User: The target is DNA polymerase III subunit epsilon from Nocardiopsis, possibly just one domain of it. How does this 66-residue minibinder sit on it?

Target: MAEEWVALDFETANGDNGSVCRVGMVKVAGGAVTDRLLDYVQPPEPVSWFDPELAPFNGGVTAEDVRDAAQWPEMLKRITAFAGGAPVVAHFAPMEMEVVQRACMHSGVPVPEMEIGCSVVLARSVWTDSPDHKLKTLCARIGFDLDHHNPLSDAEGSARIVLELMRERGTPTLGGLCEREDVVLGRIGPDRAPAYCRKRRAPSPRFSRWNEESRAEPPAPDLDNADPDGPLYGATVCLSDTSRDKIELWGEIAAVGGTIAKNVTKKVTVLVVGDHSAVTAKRRKAEEYQAKGQPIAIIDEAELEQILREGA

Starting design: MTLEELKEYARILLLKYDDVDIPDIVEYLVEDFKAKTDDPDPTDEDIYDSIDEVVDKYRKKHGIKR

This is the structural model for those sequences.
Amino acid sequence: MAEEWVALDFETANGDNGSVCRVGMVKVAGGAVTDRLLDYVQPPEPVSWFDPELAPFNGGVTAEDVRDAAQWPEMLKRITAFAGGAPVVAHFAPMEMEVVQRACMHSGVPVPEMEIGCSVVLARSVWTDSPDHKLKTLCARIGFDLDHHNPLSDAEGSARIVLELMRERGTPTLGGLCEREDVVLGRIGPDRAPAYCRKRRAPSPRFSRWNEESRAEPPAPDLDNADPDGPLYGATVCLSDTSRDKIELWGEIAAVGGTIAKNVTKKVTVLVVGDHSAVTAKRRKAEEYQAKGQPIAIIDEAELEQILREGA
Amino acid sequence: MTLEELKEYARILLLKYDDVDIPDIVEYLVEDFKAKTDDPDPTDEDIYDSIDEVVDKYRKKHGIKR
């Protein structure tokens, strides 16, 4: 029965996320806090300066405090031994993931395999009535007396937030809570890009639109029924940042004999740019090809709409 | 991170993680790029167009539909 997980918080010396100077960890086993770790760390040498503007926000850690502390390779061994292969939780976990990855990079050691959950993601899923999901707000909600900027206290706050979420959902394990809330833990490792902890939900509208467009096959031009004297007959047309749905426009362009290109290639003869669009990479590429002598017309969306109306 | 660096990163990830769904890789790439770029100018359109160029080439090269 392995119901162990840990909470983790780092402090950093400067604006580089790899400049770790203090670590706090809390071990949870069987629904209770069972162990604690609080240590100073020498920031890796390439990022070892202490920024005076950031001192109030790192718990007041100074160069003197860390002079004789472990360096990152040794501290990482202590961190991974404390976790024992169990999942890690952090409040706003992408920052802790960034610290580990950058500190490993600066120290020349491999990034360890770690599963990393985010108490912000979990708390947002369960406590939809909270005004925000800042650590201070959530600790106040559960009655935990947070010692602001102490990484052990911050780690314990995160752990106790997750324990209360587990209690409210009736899930006695972190894995059960994640399953109940449809949350996937994040991951880091030596041979992988980081994966962030997230709730499985509908993708963003922009991502959904990209996915739909990416999967769609443009229709072939209707050369048999289109007017062969029409302005787009036999043209190769690319769309950039149009206000109308691109898949709809593809169908209309094909109906008047135009071939669709999803990207600007040497075969493109017409680029359509959206009204009020900022200059896009597609437009810059078309202008570059024009300068090299390619016969590309750049027209706006209103001109396209006029052409399509006349060819209907 | 620039849009050209994003395209090379996307190319590498598609090769390296051929056992991961392309939309999952893309969602990560957008989040990672937005987190790493200080450039205020890349629009969502340029980000997605840059990634889509790489995805389209990858699918055609490997005979993958969608």
């Amino acid at each position: 029965m392995a119901e162990e997980w840990v909470a983790l918080d780092f402090e950093t010396a400067n604006g580089d996320n790899g400049s770790v100077c203090r670590v706090g960890m809390v071990k949870v086993a069987g629904g209770a806090v069972t162990d604690r770790l609080l240590d100073y760390v020498q920031p890796p040498e390439p990022v070892s300066w202490f920024d005076p503007e950031l001192a109030p926000f790192n718990g007041g850690v100074t160069a003197e405090d860390v002079r004789d502390a472990a360096q990152w390779p040794e501290m990482l061994k202590r961190i991974t031994a404390f976790a024992g292969g169990a999942p890690v939780v952090a409040h706003f976990a992408p920052m802790e993931m960034e610290v580990v990855q950058r500190a490993c990079m600066h120290s020349g050691v491999p990034v360890p395999e770690m599963e990393i959950g985010c108490s912000v993601v979990l708390a947002r899923s369960v406590w939809t009535d909270s005004p925000d999901h800042k650590l201070k707000t959530l600790c106040a909600r559960i009655g935990f007396d947070l010692d602001h900027h102490n990484p052990l206290s911050d780690a314990e706050g995160s752990a106790r937030i997750v324990l209360e979420l587990m209690r409210e959902r009736g899930t006695p394990t972190l894995g059960g809570l994640c399953e109940r809330e449809d949350v996937v833990l994040g991951r880091i490792g030596p041979d992988r890009a980081p994966a962030y902890c997230r709730k499985r939900r509908a993708p963003s509208p922009r991502f959904s639109r990209w996915n739909e467009e990416s999967r769609a096959e443009p229709p072939a031009p209707d050369l048999d029924n289109a007017d062969p004297d029409g302005p787009l007959y036999g043209a190769t047309v690319c769309l950039s940042d149009t206000s109308r749905d691109k898949i709809e426009l593809w169908g209309e362009i094909a109906a008047v004999g135009g071939t669709i290109a999803k990207n600007v290639t040497k075969k493109v003869t017409v680029l359509v740019v959206g009204d009020h669009s900022a200059v896009t990479a597609k437009r810059r590429k078309a202008e570059e090809y024009q300068a090299k002598g390619q016969p590309i017309a750049i027209i706006d969306e209103a001109e396209l709409e006029q052409i399509l109306r006349e060819g209907a | 991170m620039t849009l050209e660096e994003l395209k090379e990163y996307a190319r590498i990830l598609l090769l390296k993680y051929d056992d991961v769904d392309i939309p999952d890789i893309v969602e990560y790439l957008v989040e990672d790029f937005k987190a790493k770029t200080d450039d205020p100018d890349p629009t969502d359109e340029d980000i997605y167009d840059s990634i889509d160029e790489v995805v389209d080439k990858y699918r055609k090269k490997h005979g993958i539909k969608r």

Reply: The binder has three helices and finds no reliable placement on the target. All structures and outcomes here are computational estimates, with nothing measured. Mutated residues belong to the binder, and the partners they touch belong to the target. Each trial is compared with the parent, the best design so far.

User: What happens with proline 23 to glutamate, tyrosine 28 to phenylalanine and arginine 59 to lysine?

Reply: The old residues have no dependable contacts. Predicted binding is essentially unchanged, so the parent stays. Glu23 meets Phe207 and pairs with Arg215, Phe28 rests on Tyr196, and Lys59 hydrogen-bonds to Ser214, yet these contacts bring no clear advantage.

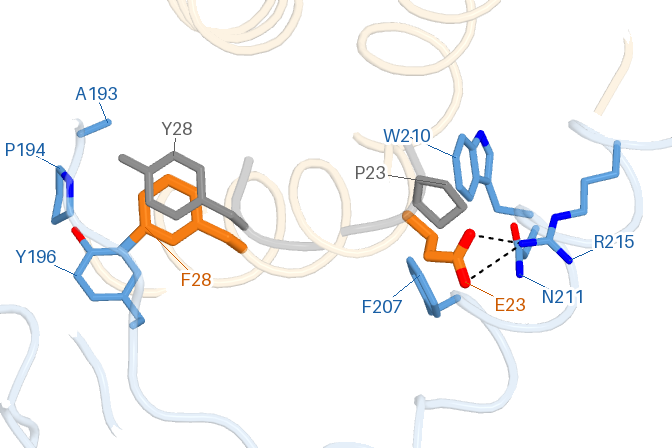
Proline 23 to glutamate and tyrosine 28 to phenylalanine, with old side chains gray, new ones orange and target residues, including Tyr196, Phe207 and Arg215, blue. Throughout, dashed lines are the polar contacts of just the one model drawn; the text goes by what most predictions agree on, which may be fewer bonds.

User: And tyrosine 17 to phenylalanine, aspartate 19 to threonine, proline 23 to glutamine and glutamate 53 to glutamine?

Reply: Against the same unsettled parent, this ranks higher and is carried forward. Gln53, in helix 3, hydrogen-bonds to Asn263. Phe17 and Gln23 only graze the target, and Thr19 has no lasting partner. The new bond may help, but no mutation is isolated.

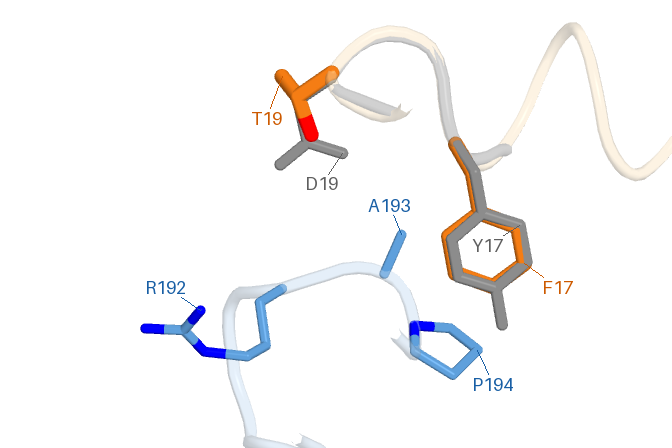
Tyrosine 17 to phenylalanine and aspartate 19 to threonine near target Arg192 and Ala193, with the old binder overlaid on the new pose.

User: What about glutamine 23 to tyrosine, tyrosine 48 to glutamate, arginine 59 to phenylalanine and arginine 66 to glutamine?

Reply: Tyr48, in helix 3, lies against Arg206, Phe207 and Trp210. Gln23 brushes Phe207, Arg59 bonds to Ser214, and Arg66 touches Arg215. Predicted binding is greatly reduced, with no reliable placement. Putting a charge against two aromatic rings is one plausible cause.

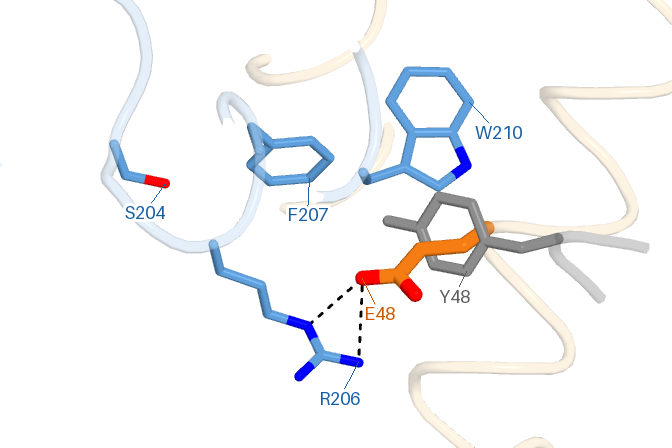
Tyrosine 48 to glutamate beside target Arg206, Phe207 and Trp210.

User: How do leucine 15 to glutamine and proline 42 to threonine fare?

Reply: Neither Leu15 in helix 1 nor Pro42 in a loop has a steady partner. The pair is predicted to boost binding and joins the parent. The new residues also lack partners, so contacts don't explain the gain.

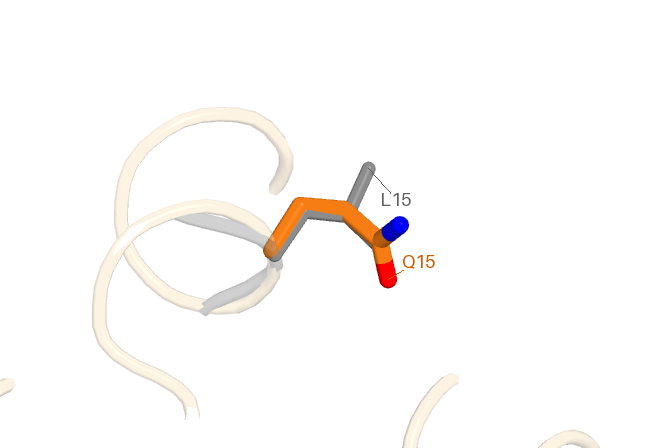
Leucine 15 to glutamine, old binder overlaid, with no target residue close enough to draw.

User: What of glutamine 15 to leucine, phenylalanine 17 to tyrosine, glutamine 23 to proline and glutamine 53 to lysine?

Reply: In this parent, Gln15 is free, Phe17 rests on Glu98, Pro194 and Tyr196, Gln23 bonds to Arg215, and Gln53 bonds to Asn263. The variant ranks far lower. Tyr17 meets Ala193, Pro23 meets Asn211, and Lys53 touches Asn263 without bonding. Losing the glutamines' hydrogen bonds may outweigh a new one from binder Arg66 to Ser214.

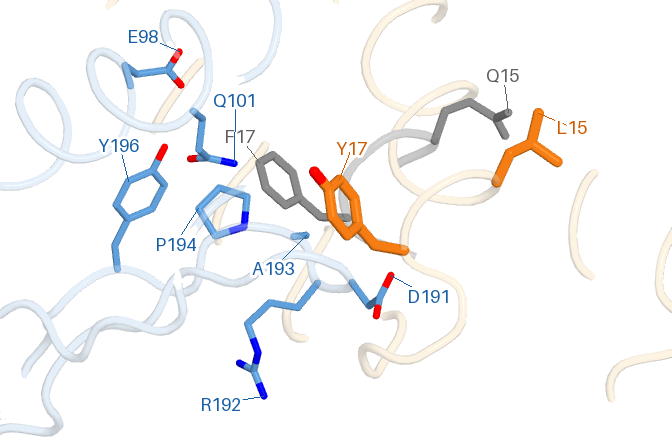
Phenylalanine 17 to tyrosine and glutamine 15 to leucine, with target Glu98, Ala193, Pro194 and Tyr196.

User: And tyrosine 48 to arginine with arginine 59 to isoleucine?

Reply: Tyr48 lies against Arg206, Phe207 and Trp210, while Arg59 bonds to Ser214. Predicted binding is sharply reduced, and the placement becomes uncertain. Arg48 would remove ring packing and might repel target Arg206, though the other mutation could contribute.

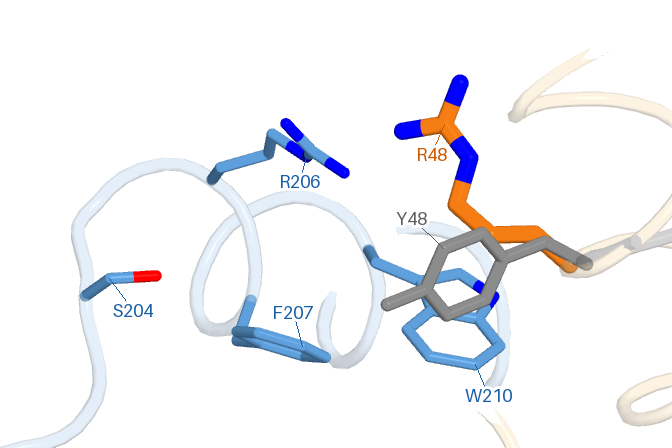
Tyrosine 48 to arginine beside target Arg206, Phe207 and Trp210.

User: What do glutamate 45 to lysine and aspartate 46 to leucine do?

Reply: Both sit early in helix 3. Glu45 forms salt bridges with Arg206 and Lys246, and Asp46 touches Thr280 and bonds to the backbone of Ala281. The design ranks much lower and has no settled pose. Removing two acids probably spoils the match to this positively charged surface.

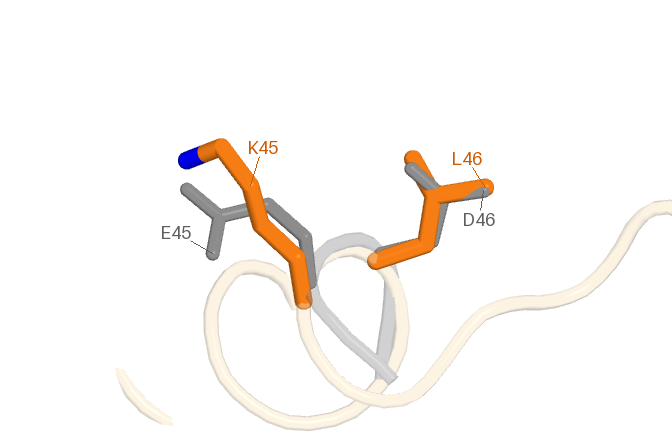
Glutamate 45 to lysine and aspartate 46 to leucine, old binder overlaid, with no target residue close enough to draw.

User: How about phenylalanine 17 to tyrosine, threonine 19 to aspartate and glutamine 53 to glutamate?

Reply: Phe17 contacts Glu98, Pro194 and Tyr196, Thr19 skims Ala193, and Gln53 bonds to Asn263. These reversions are predicted to diminish binding greatly. Tyr17 and Asp19 hold no steady contact, and Glu53 only grazes Asn263. The lost loop packing, the lost bond or both could be responsible.

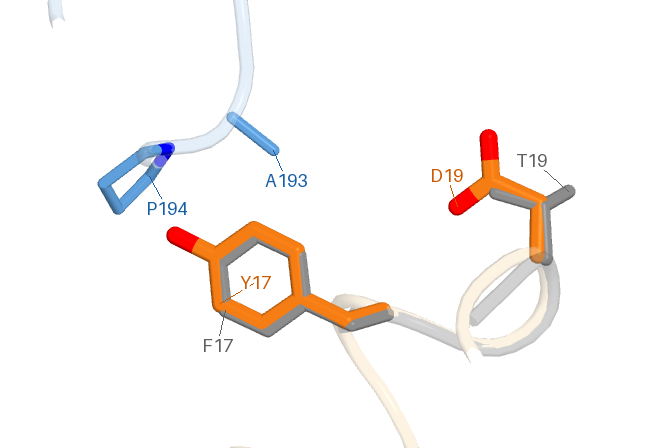
Phenylalanine 17 to tyrosine and threonine 19 to aspartate near target Ala193 and Pro194, old binder overlaid.

User: And aspartate 18 to arginine, aspartate 44 to glutamate and arginine 59 to tyrosine?

Reply: Asp18 has no partner, Asp44 just reaches Arg206, and Arg59 bonds to Ser214 but sits near the like-charged Arg215. Predicted binding is improved, making this the parent. Glu44 now rests against Arg206, while Arg18 and Tyr59 make no steady contact. Elsewhere, binder Gln23 gains packing against Pro203, Glu27 a bond to the Ser204 backbone, and Arg66 a bond to Ser214. A longer acid and relief from repulsion may both help.

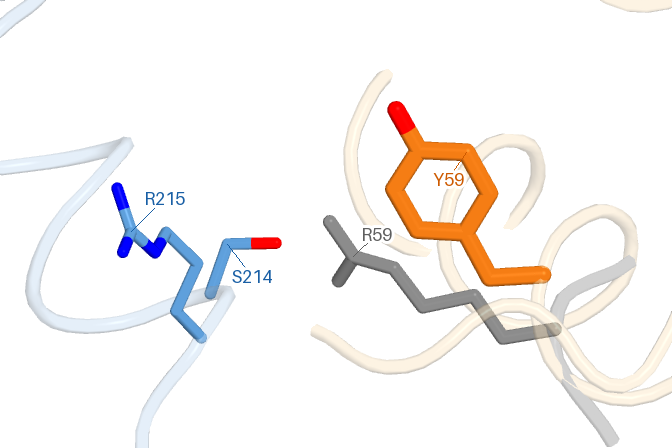
Arginine 59 to tyrosine near target Ser214 and Arg215.

User: What comes of lysine 16 to tyrosine and tyrosine 48 to phenylalanine?

Reply: Lys16 has no steady partner, and Tyr48 occupies the patch of Arg206, Phe207 and Trp210. This trial ranks lower. Phe48 keeps those neighbours and Tyr16 brushes Arg102 and Pro194, but the binder shifts. Its Phe17 gains Tyr196, while Asp52 loses its bond to Ser214 and Gln53 its packing against Asn263. The Tyr48 hydroxyl may help position helix 3, or Tyr16 may cause the shift.

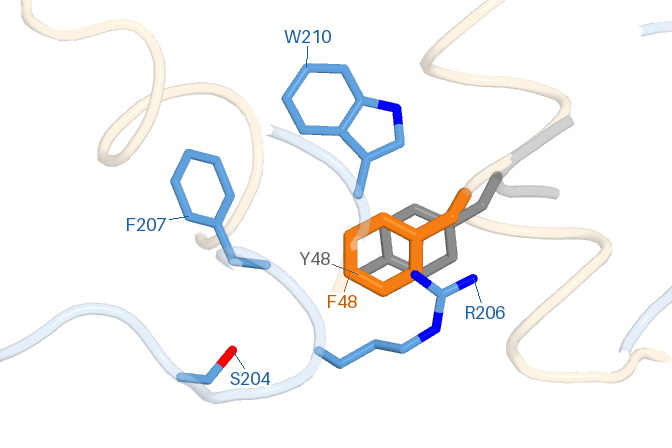
Tyrosine 48 to phenylalanine beside target Arg206, Phe207 and Trp210.

User: What about glutamine 23 to glutamate, glutamate 27 to aspartate and tyrosine 48 to proline?

Reply: All three old residues lean on Phe207, and Glu27, in helix 2, also bonds to Ser204. Predicted binding is heavily reduced, with no dependable pose. Proline removes the aromatic ring and may distort helix 3, while the shorter Asp27 may fail to reach its partner.

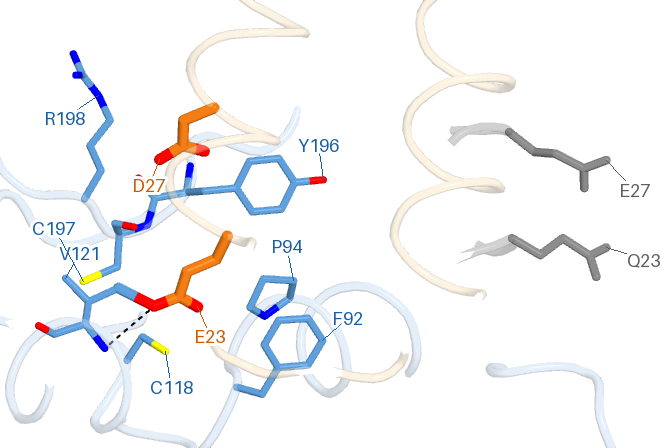
Glutamine 23 to glutamate and glutamate 27 to aspartate near target Phe92, Tyr196 and Arg198, old binder overlaid.

User: And phenylalanine 17 to glutamine, glutamine 23 to methionine, aspartate 46 to threonine and aspartate 52 to tyrosine?

Reply: Phe17 has no steady contact in this parent. Gln23 touches Pro203 and Phe207, Asp46 bonds to Ala281, and Asp52 bonds to Trp210 and Ser214. The combination ranks far lower and cannot be placed reliably. Disrupting the aspartates' hydrogen bonds is a plausible reason.

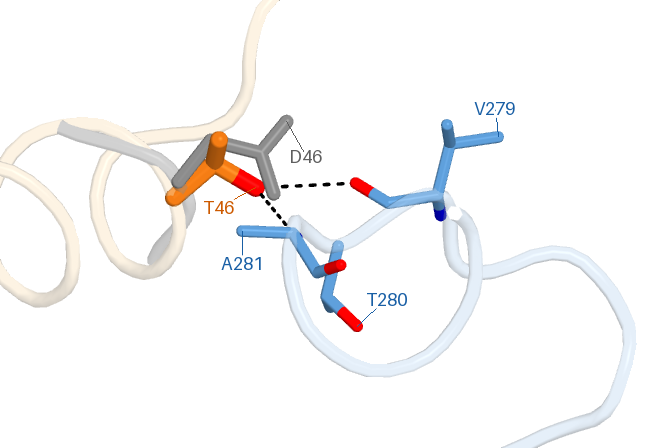
Aspartate 46 to threonine near target Thr280 and Ala281, old binder overlaid.

User: How do leucine 3 to isoleucine, aspartate 24 to histidine and glutamate 45 to arginine fare?

Reply: Leu3 grazes Ala281, Asp24 lacks a partner, and Glu45 bridges Arg206 and Lys246. The mutations are predicted to diminish binding severely, leaving no clear pose. Charge reversal at position 45 is the likeliest cause, since the other sites hardly engage the target.

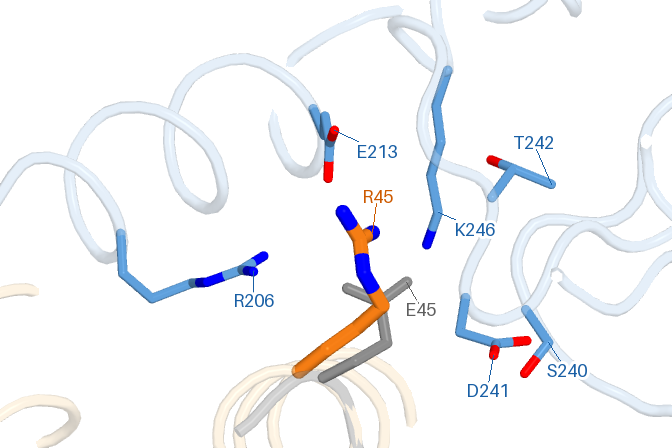
Glutamate 45 to arginine near target Arg206, Asp241 and Lys246, old binder overlaid.

User: What of tyrosine 9 to glutamate and alanine 35 to lysine?

Reply: Tyr9 in helix 1 and Ala35 in helix 2 make no lasting target contact. The design ranks higher and becomes the parent. Neither replacement finds a target partner, so any effect is presumably indirect.

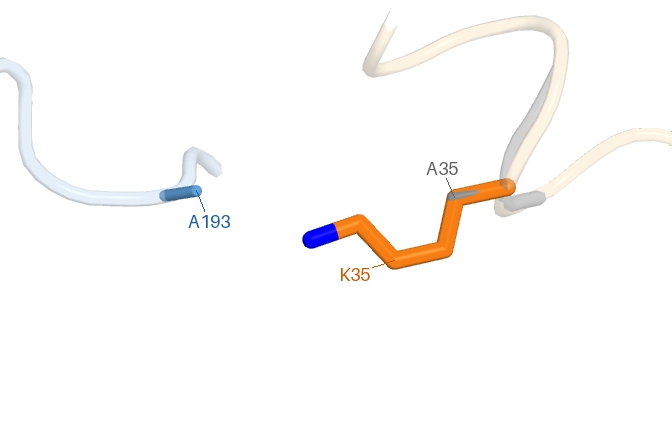
Alanine 35 to lysine with target Ala193, old binder overlaid.

User: And lysine 36 to histidine, glutamate 45 to glutamine, aspartate 49 to phenylalanine and aspartate 52 to glutamate?

Reply: Lys36 is free, Glu45 pairs with Arg206 and Lys246, Asp49 pairs with Lys282, and Asp52 bonds to Trp210 and Ser214. Predicted binding is much reduced, with no trustworthy placement. Neutral residues at 45 and 49 cannot form salt bridges, which suggests that removing charge can hurt even without reversing it.

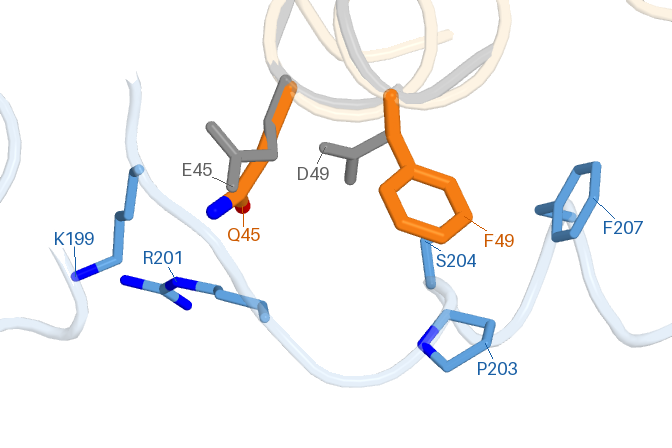
Glutamate 45 to glutamine and aspartate 49 to phenylalanine near target Arg201, Pro203 and Phe207, old binder overlaid.

User: What happens with phenylalanine 17 to methionine, valine 20 to alanine, glutamate 27 to arginine and glutamate 45 to arginine?

Reply: Phe17 now rests on Arg187, which Val20 brushes. Glu27 pairs with Arg201, and Glu45 with Arg206 and Lys246. This ranks far lower and has no settled pose, probably because both new arginines would face positive charges.

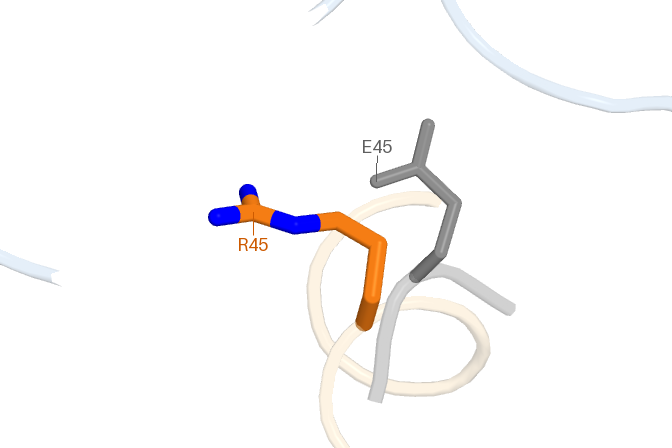
Glutamate 45 to arginine, old binder overlaid, with no target residue close enough to draw.

User: Which design is best overall?

Reply: It is the current parent: MTLEELKEEARILLQKFRTVDIQDIVEYLVEDFKKKTDDPDTTEEDIYDSIDQVVDKYYKKHGIKR

It carries Glu9, Gln15, Phe17, Arg18, Thr19, Gln23, Lys35, Thr42, Glu44, Gln53 and Tyr59. It ranks far higher than the start, and its interface is confidently predicted.

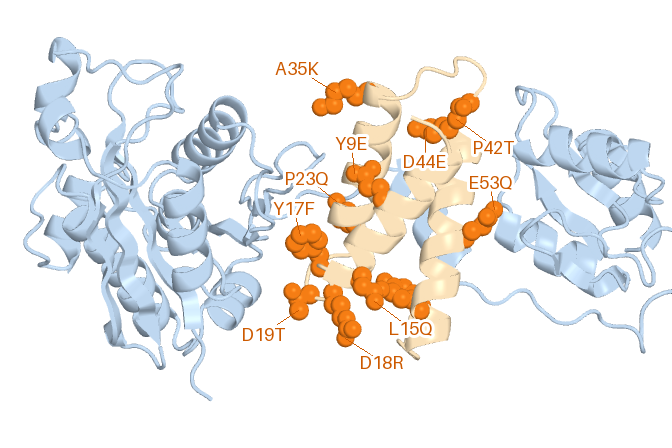
The final complex, with the target pale blue, the binder pale orange and side chains that differ from the start as orange spheres.

User: What does this target want from a binder?

Reply: The predictions favor acids that meet the target's arginines and lysines, arranged around packing against its Phe207 and Trp210. On binder helix 3, Glu45 pairs with Arg206 and Lys246, Asp46 with Arg284, and Asp49 with Lys282. Asp52 hydrogen-bonds to Trp210 and Ser214, and the neutral amide of Gln53 suits Asn263. Binder Asp21, Asp24 and Glu27 extend the charge match to Arg200, Arg198 and Arg201, respectively.

The aromatic patch takes a tyrosine at binder position 48, supported by the small hydrophobic Val26 and Val55 and by Gln23. Binder Phe17 and Arg66 add contacts with Arg187 and with Ser214 and Arg215.

The predictions disfavor neutralizing or reversing the interface acids, especially Glu45, and replacing Tyr48 or Gln53. A positive charge at 59, near target Arg215, may also be worth avoiding. Every trial combines mutations, so each preference remains an inference.